Biochemist: The target is a bacterial urease-associated protein, or possibly one domain of it: MLELRPICEHCAKPLPPEAPDARICSYECTFCAACVEQVLLDVCPNCGGGFAPRPIRPASRLTRHPPATEAIHHPVDPVAHSAFAARSAAGTAE

The starting binder is an antibody Fv: VH: QVQLQQPGAELVKPGASVKLSCKASGYNFASNIIHWVKQRPGHGLEWIGEIYPETGKTNYNEKIQKKATLTADKSSSTAFMQLSSLTSEDSAVYYCARESLPRTIGVWGAGTTVTVSS VL: DILLTQSPAILSVSPGERVSFSCRASQSVKIFLHWYQQRTNGSPRLLIKYDDDLESGIPSRFSGSGSGTDFTLSINSVESEDIANYYCQQHKGSRVTFGSGTKLEIK

Here is the predicted structure of the unmutated complex.
């Protein structure tokens, strides 16, 4: 089941279940749209893949299937990430 | 070059406290999490906790008796771990290590050997 | 809590043999499993990150694979410098755990 994580992994911005700016990679690492665009440059710092908008869980389903409560905060070093992102693009460019 | 410098050894008496240092160089200290890991002789690795130097925010291993207090001084690029109320069970090597890419612990210090003896 | 079980505790092999290290997680850690080498009197060294991603500077004889709960580190031709303890480590969430380790010995 998709985890609805409570904050952006980089900046710690709150991302409640209905947040329109929550983004996820294919392994569900969660960031806000601003961080994806400005810091991560559309490359996940963990897997090297892209991002998509996080699906919205209907409010009626949140009682039985609540969002995750564990805050995961792993700020990304922009210098290390730029090097990683450049290597990922060179090796897997489309 | 990225380095984490730790003193080699500390001798302490039971019941005392010790403050271990971890001096970073070759990277932006404030923007990278520092982890602390304990290894008793003949045992595996045990995660103590982490600190984000930019904010001073800490996260500790709640499954072990809290012995450690983590701090960071951005001006000296140094992370600290204070161990309190020491017993013989606290005799171990204590590593500091830098989180490289998120969730990875890619750069390790040489470790400080803490010996607690009467 | 996510427990990591490493087996066996000791592997004893001849030089040039292929060896595999097992790490099992009590629940899925997805790709957030990493492997470390620690030689006697040395610091841990990151070998494999994110399940199967070889760390820069690590020899290509090392490889990783996994299924989210069952993970394998492999050395396709063991060398004498590979004598060490090997640890898996998970960081799926906010908490880190290490496996108990497997010691590699050369006959």
């Amino acid at each position: 089941m998709l985890e609805l994580r409570p904050i952006c992994e980089h900046c710690a911005k709150p991302l409640p279940p209905e947040a329109p700016d929550a983004r996820i990679c294919s392994y569900e690492c969660t960031f806000c749209a601003a961080c994806v665009e400005q810091v991560l440059l559309d490359v996940c710092p963990n897997c090297g893949g892209g991002f998509a908008p996080r699906p919205i869980r209907p409010a009626s389903r949140l009682t039985r299937h609540p969002p995750a409560t564990e805050a995961i905060h792993h700020p990304v070093d922009p210098v290390a990430h730029s090097a990683f992102a450049a290597r990922s693009a060179a090796g897997t460019a489309e | 070059q990225v380095q984490l410098q730790q003193p080699g050894a500390e001798l302490v008496k039971p019941g005392a406290s010790v403050k271990l240092s971890c001096k970073a160089s070759g990277y932006n200290f404030a923007s990278n999490i520092i982890h602390w890991v304990k290894q008793r002789p003949g045992h595996g690795l045990e995660w103590i906790g982490e600190i984000y130097p930019e904010t001073g925010k800490t996260n500790y291993n709640e499954k072990i008796q809290k012995k450690a207090t983590l701090t960071a001084d951005k001006s000296s690029s140094t992370a600290f771990m204070q161990l309190s109320s020491l017993t013989s069970e606290d005799s171990a090597v204590y590593y500091c290590a830098r989180e490289s890419l998120p969730r990875t612990i890619g750069v390790w210090g040489a470790g400080t050997t803490v010996t607690v003896s009467s | 809590d996510i427990l990591l079980t490493q087996s066996p505790a000791i592997l004893s092999v001849s030089p040039g043999e292929r060896v595999s290290f097992s790490c099992r997680a009590s629940q899925s850690v997805k790709i957030f499993l990493h492997w470390y080498q620690q030689r006697t009197n040395g610091s841990p060294r990151l070998l494999i990150k994110y399940d199967d991603d070889l760390e820069s500077g690590i020899p290509s004889r090392f490889s990783g694979s996994g299924s989210g709960t069952d993970f394998t580190l492999s050395i396709n031709s063991v060398e004498s410098e590979d004598i060490a303890n090997y640890y898996c480590q998970q960081h799926k969430g906010s908490r880190v755990t290490f496996g108990s380790g497997t010691k590699l010995e050369i006959k």

Where does it sit?

Structural biologist: Mostly on loops, around Glu3 to Glu9, Tyr27 to Cys29, Pro45 to Cys47 and Glu70 to Asp77, with Phe84 on an adjoining helix. Antibody residues carry HC (heavy chain) or LC (light chain), numbered sequentially along each chain; residues without a prefix are the target's. Every structure and binding effect here is computed, not measured. The baseline is the best design so far.

Biochemist: HC Glu99 hydrogen-bonds to His74. What's the verdict on HC E99K?

Structural biologist: Favourable: predicted binding improves, and this becomes the baseline. The lysine hydrogen-bonds to the backbone of Pro75. A positive charge probably also suits a stretch containing Asp77.

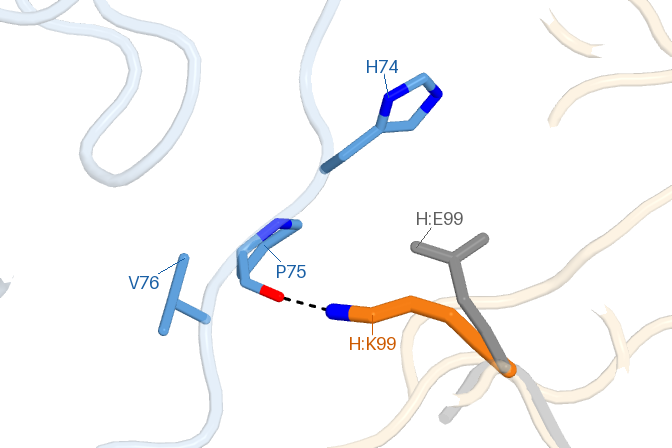
HC E99K beside His74, Pro75 and Val76, with the old side chain gray, the new one orange and target residues blue. Throughout, dashed lines are the polar contacts of just the one model drawn; the discussion ignores those that don't recur across predictions.

Biochemist: HC Ser31 grazes Asp77, HC Pro102 rests on Pro45 and Asn46, and LC Lys92 brushes Glu3 and Ile72. In which direction does HC S31K + HC P102Y + LC K92R push binding?

Structural biologist: Upward in the prediction, so all three stay. HC Lys31 lies against Asp77, HC Tyr102 contacts Asn46 and Phe84, and LC Arg92 forms a salt bridge with Glu3, despite nearby Arg5. Any of these could contribute.

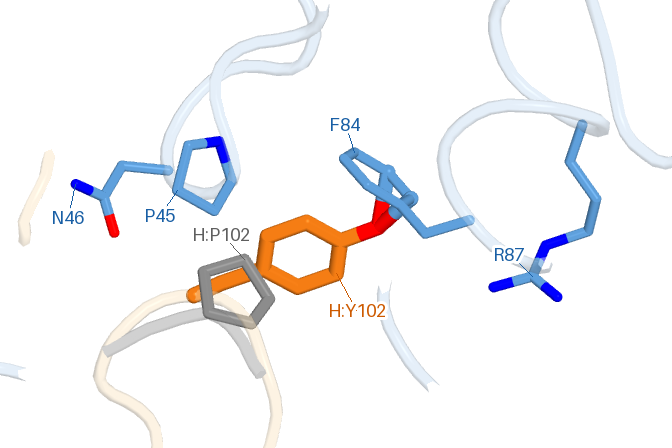
HC P102Y with Pro45, Asn46, Phe84 and Arg87.

Biochemist: HC Tyr52 covers Pro75, HC Arg103 pairs with Glu9, and LC Phe32 meets Cys29 and Asn46. Does HC Y52R + HC R103K + LC F32Q enhance affinity over the baseline?

Structural biologist: No, predicted affinity is greatly diminished. The variant has no reliable pose, so there are no contacts to interpret and no single mutation to blame.

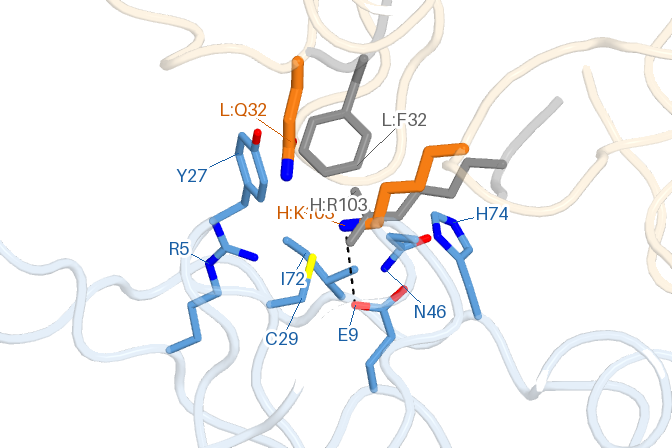
HC R103K + LC F32Q with target residues including Glu9, Cys29 and Asn46.

Biochemist: What's the verdict on HC Y52L alone, replacing that ring over Pro75?

Structural biologist: Unfavourable, with weaker predicted binding. Leucine still touches Pro75, but a flat aromatic face probably fits the proline ring better.

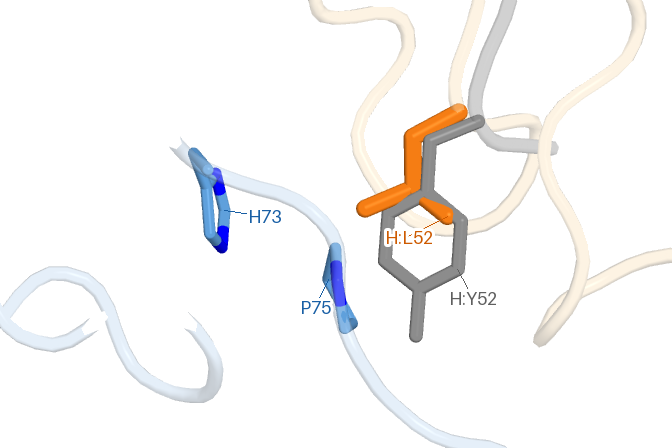
HC Y52L with His73 and Pro75.

Biochemist: HC Asn32 hydrogen-bonds to Asp77. Which way does HC N32S push binding?

Structural biologist: Nowhere; the prediction stays put, as does the baseline. Serine only grazes Asp77, but HC Arg98 gains a salt bridge to it, perhaps compensating.

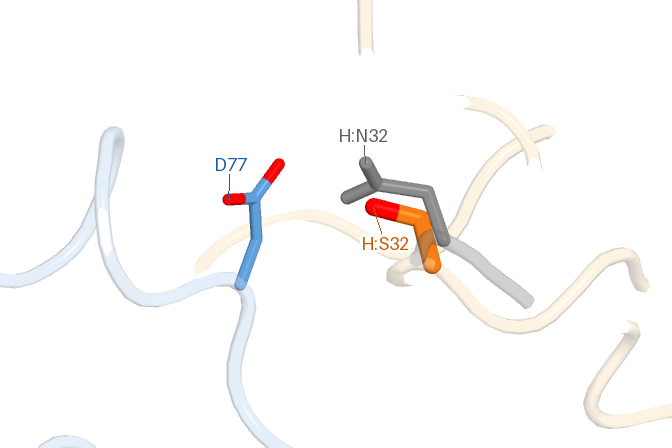
HC N32S beside Asp77.

Biochemist: HC Asn28 skims Asp77, HC Lys99 engages His74 and Pro75, and LC Lys30 bonds to Glu28 and the Tyr27 backbone. Does HC N28A + HC K99L + LC K30H enhance affinity?

Structural biologist: No, it's diminished in the model. HC Ala28 still skims Asp77, HC Leu99 touches His74 and LC His30 touches Tyr27. The lysines' hydrogen bonds and salt bridge are gone, which plausibly explains the drop.

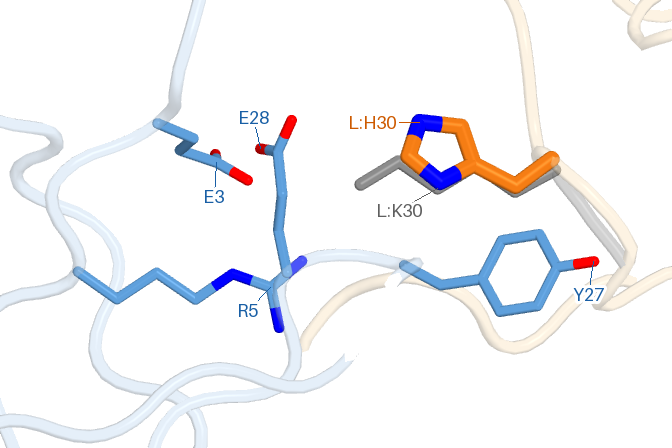
LC K30H with Glu3, Arg5, Tyr27 and Glu28.

Biochemist: HC Lys57 hydrogen-bonds to His73. What's the verdict on HC K57E?

Structural biologist: Neutral. Predicted binding is essentially unchanged, so lysine stays. Glutamate also bonds to His73. Histidine can donate or accept a hydrogen bond, which may be why either charge serves.

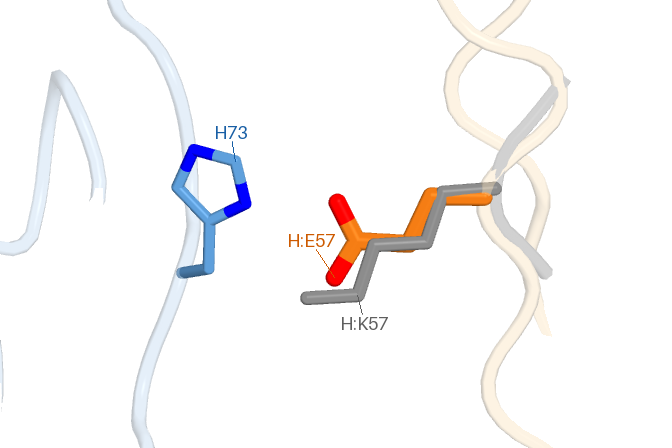
HC K57E beside His73.

Biochemist: HC Arg103 pairs with Glu9, and LC Arg92 with Glu3. In which direction does HC R103T + LC R92H push binding?

Structural biologist: Downward, by prediction. The threonine makes no lasting contact, and the histidine only brushes Glu3, Arg5 and Ile72. Losing the salt bridges is a likely cause, though their shares can't be separated.

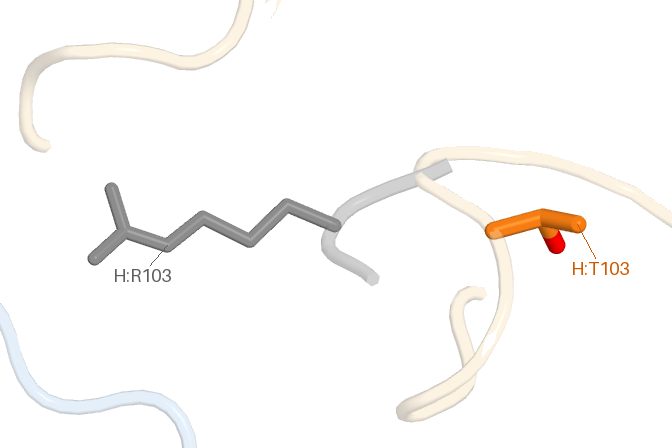
HC R103T, with the old binder laid onto the new pose and no target residue close enough to draw.

Biochemist: HC Asn32 still bonds to Asp77, while HC Thr104 has no stable target contact. Does HC N32S + HC T104A enhance affinity?

Structural biologist: Yes, predicted affinity is enhanced, and both join the baseline. HC Ser32 and HC Arg98 now both bond to Asp77, HC Lys31 reaches Pro78, and HC Ile33 meets Pro75, although HC Lys99 loses its backbone bond. HC N32S alone was neutral, so the alanine seems to matter, alone or in combination. It has no steady contact either, and may act by letting the loop settle differently.

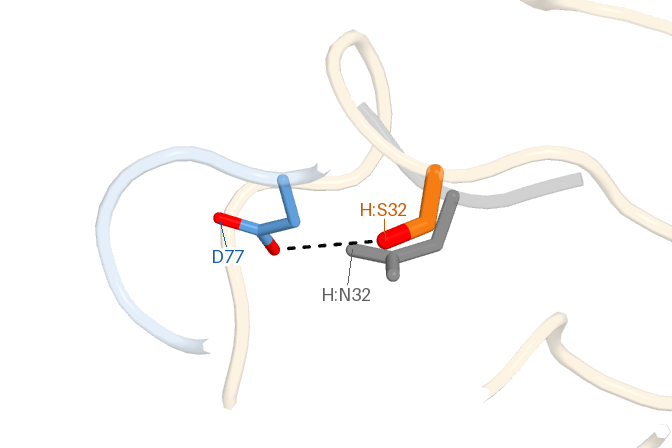
HC N32S beside Asp77.

Biochemist: HC Tyr102 now contacts Asn46, Cys47 and Phe84, with a backbone-to-backbone hydrogen bond to Pro45. What's the verdict on reverting it with HC Y102P?

Structural biologist: Unfavourable: modelled binding weakens. Proline keeps only Asn46. It lacks both the aromatic ring and a backbone NH, so this reversion suggests the tyrosine contributed to the earlier gain.

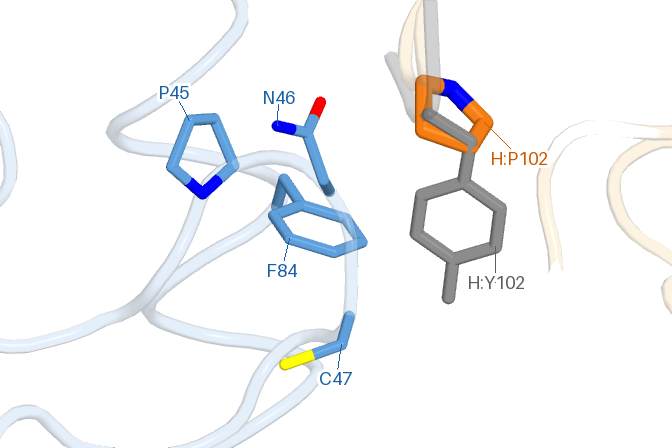
HC Y102P with Pro45, Asn46, Cys47 and Phe84.

Biochemist: HC Ser32 hydrogen-bonds to Asp77. Which way does HC S32T push binding?

Structural biologist: Downward in the model. Threonine hardly reaches Asp77, and HC Lys31 loses Pro78. Asparagine could make the hydrogen bond too, so the trouble may be threonine's branching close to the backbone.

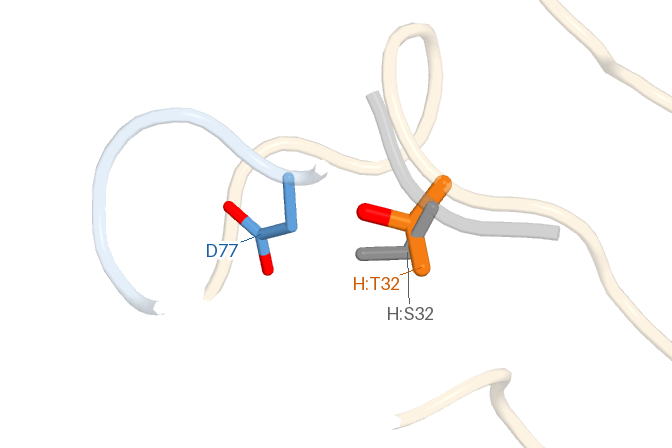
HC S32T beside Asp77.

Biochemist: HC Arg103 contacts Glu9 and Ile72, while LC Lys30 holds Glu28 and the Tyr27 backbone. Does HC R103H + LC K30V enhance affinity?

Structural biologist: No, the prediction falls sharply. The histidine finds no steady partner, and the valine merely leans on Tyr27. Neighbouring contacts with Cys29, Cys47 and His74 go too, suggesting that one or both long, basic side chains anchor a wider area.

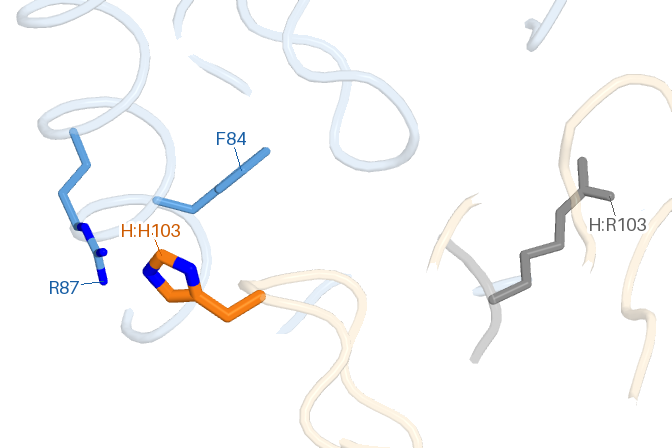
HC R103H with Phe84 and Arg87, the old binder laid onto the new pose.

Biochemist: LC Phe32 sits against Cys29 and Asn46, and LC Arg92 pairs with Glu3. What's the verdict on LC F32L + LC R92L?

Structural biologist: Neutral in the prediction, so neither is kept. LC Leu32 just grazes Asn46, LC Leu92 grazes Ile72, and the salt bridges to Glu3 and Glu28 disappear. The contacts don't readily explain this tolerance, though removing LC Arg92 may relieve repulsion from Arg5.

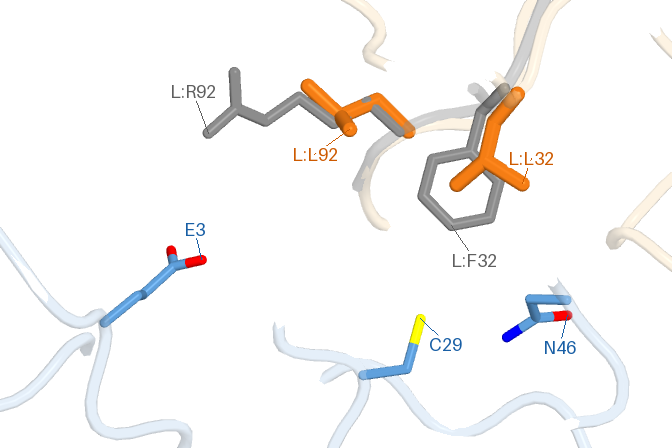
LC F32L + LC R92L with Glu3, Cys29 and Asn46.

Biochemist: Take that same phenylalanine, plus LC His91, which lies against His74. In which direction does LC F32L + LC H91F push binding?

Structural biologist: Downward, as computed. LC Leu32 keeps Asn46 but not Cys29, and LC Phe91 still meets His74. Since LC F32L was tolerated in the previous pair, the larger, nonpolar ring at LC 91 is the suspect, though it isn't isolated.

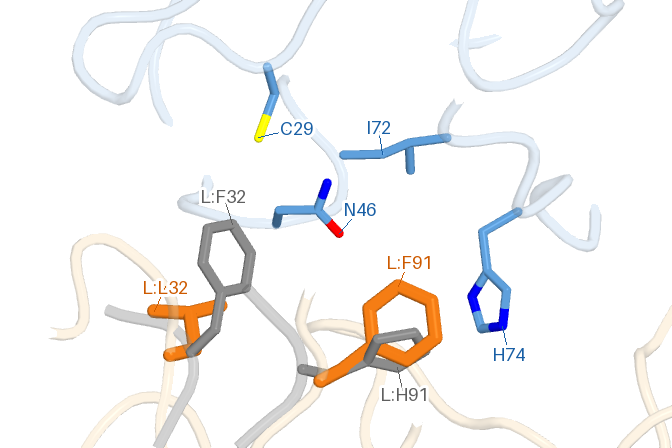
LC F32L + LC H91F with Cys29, Asn46, Ile72 and His74.

Biochemist: HC Leu101 touches Pro45 and Phe84. Does HC L101Q enhance affinity?

Structural biologist: No, predicted affinity is comparable, and leucine stays. Glutamine loses Pro45 but still lies on Phe84, so a strictly hydrophobic side chain seems unnecessary here.

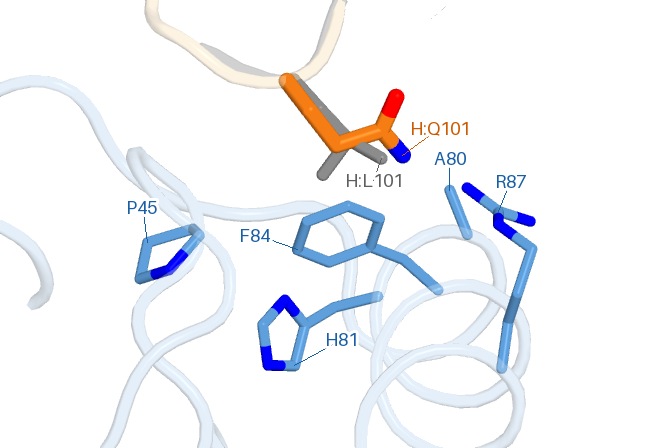
HC L101Q with target residues including Pro45, His81 and Phe84.

Biochemist: HC Arg98 forms a salt bridge with Asp77, and HC Lys99 rests on His74. What's the verdict on HC R98V + HC K99H?

Structural biologist: Strongly unfavourable, with much weaker predicted binding. Neither replacement holds a target contact, and HC Ser32 loses its bond to Asp77. Shorter, largely uncharged side chains probably cannot sustain the network around that aspartate.

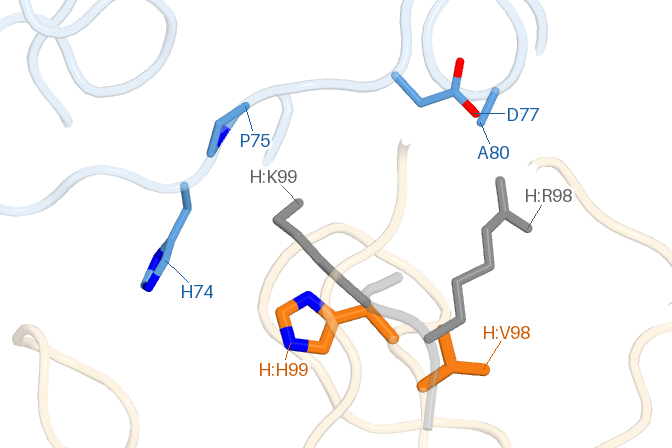
HC R98V + HC K99H with His74, Pro75, Asp77 and Ala80.

Biochemist: HC Tyr102 spans Pro45, Asn46, Cys47 and Phe84. Which way does HC Y102D push binding?

Structural biologist: Steeply downward in the prediction. Aspartate only skims Pro45 and Asn46, and contacts elsewhere with Cys47 and His74 shift. Like proline, it lacks the ring that reaches Phe84, and it probably pays an extra price for bringing charge to a largely nonpolar patch.

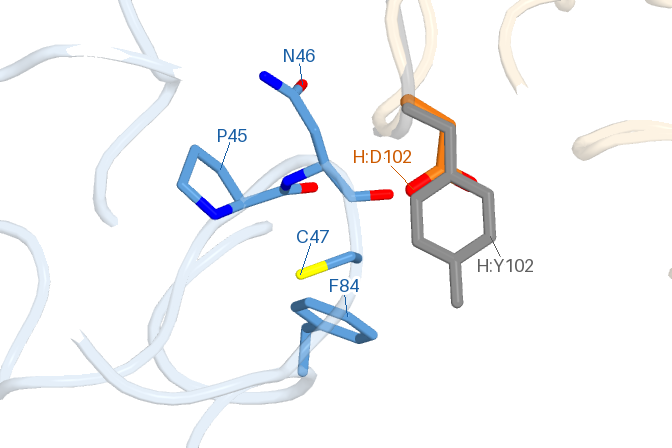
HC Y102D with Pro45, Asn46, Cys47 and Phe84.

Biochemist: Which design is best overall?

Structural biologist: The one carrying HC S31K + HC N32S + HC E99K + HC P102Y + HC T104A + LC K92R. It is predicted to bind far better than the start, with a confidently modelled interface: VH: QVQLQQPGAELVKPGASVKLSCKASGYNFAKSIIHWVKQRPGHGLEWIGEIYPETGKTNYNEKIQKKATLTADKSSSTAFMQLSSLTSEDSAVYYCARKSLYRAIGVWGAGTTVTVSS VL: DILLTQSPAILSVSPGERVSFSCRASQSVKIFLHWYQQRTNGSPRLLIKYDDDLESGIPSRFSGSGSGTDFTLSINSVESEDIANYYCQQHRGSRVTFGSGTKLEIK

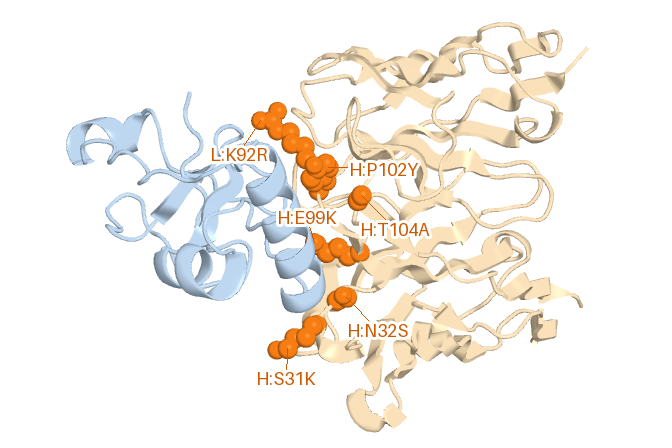
The final complex, with the target pale blue, the binder pale orange and side chains that differ from the start as orange spheres.

Biochemist: So what does this target want from a binder?

Structural biologist: The predictions favour long, basic side chains facing its acidic loops: HC Arg98 at Asp77 with HC Lys99 alongside, HC Arg103 at Glu9 and LC Lys30 at Glu28. That evidence comes mostly from combined mutations. They also favour aromatic rings at HC 102, between Asn46 and Phe84, and at HC 52, over Pro75. Serine at HC 32, bonding to Asp77, does best together with alanine at HC 104.

HC 57 and HC 101 look more forgiving, as do LC 32 and LC 92 when both become leucine. The predictions argue against acids at HC 99 or HC 102, proline at HC 102, leucine at HC 52, threonine at HC 32, stripping out the basic anchors and, less certainly, phenylalanine at LC 91.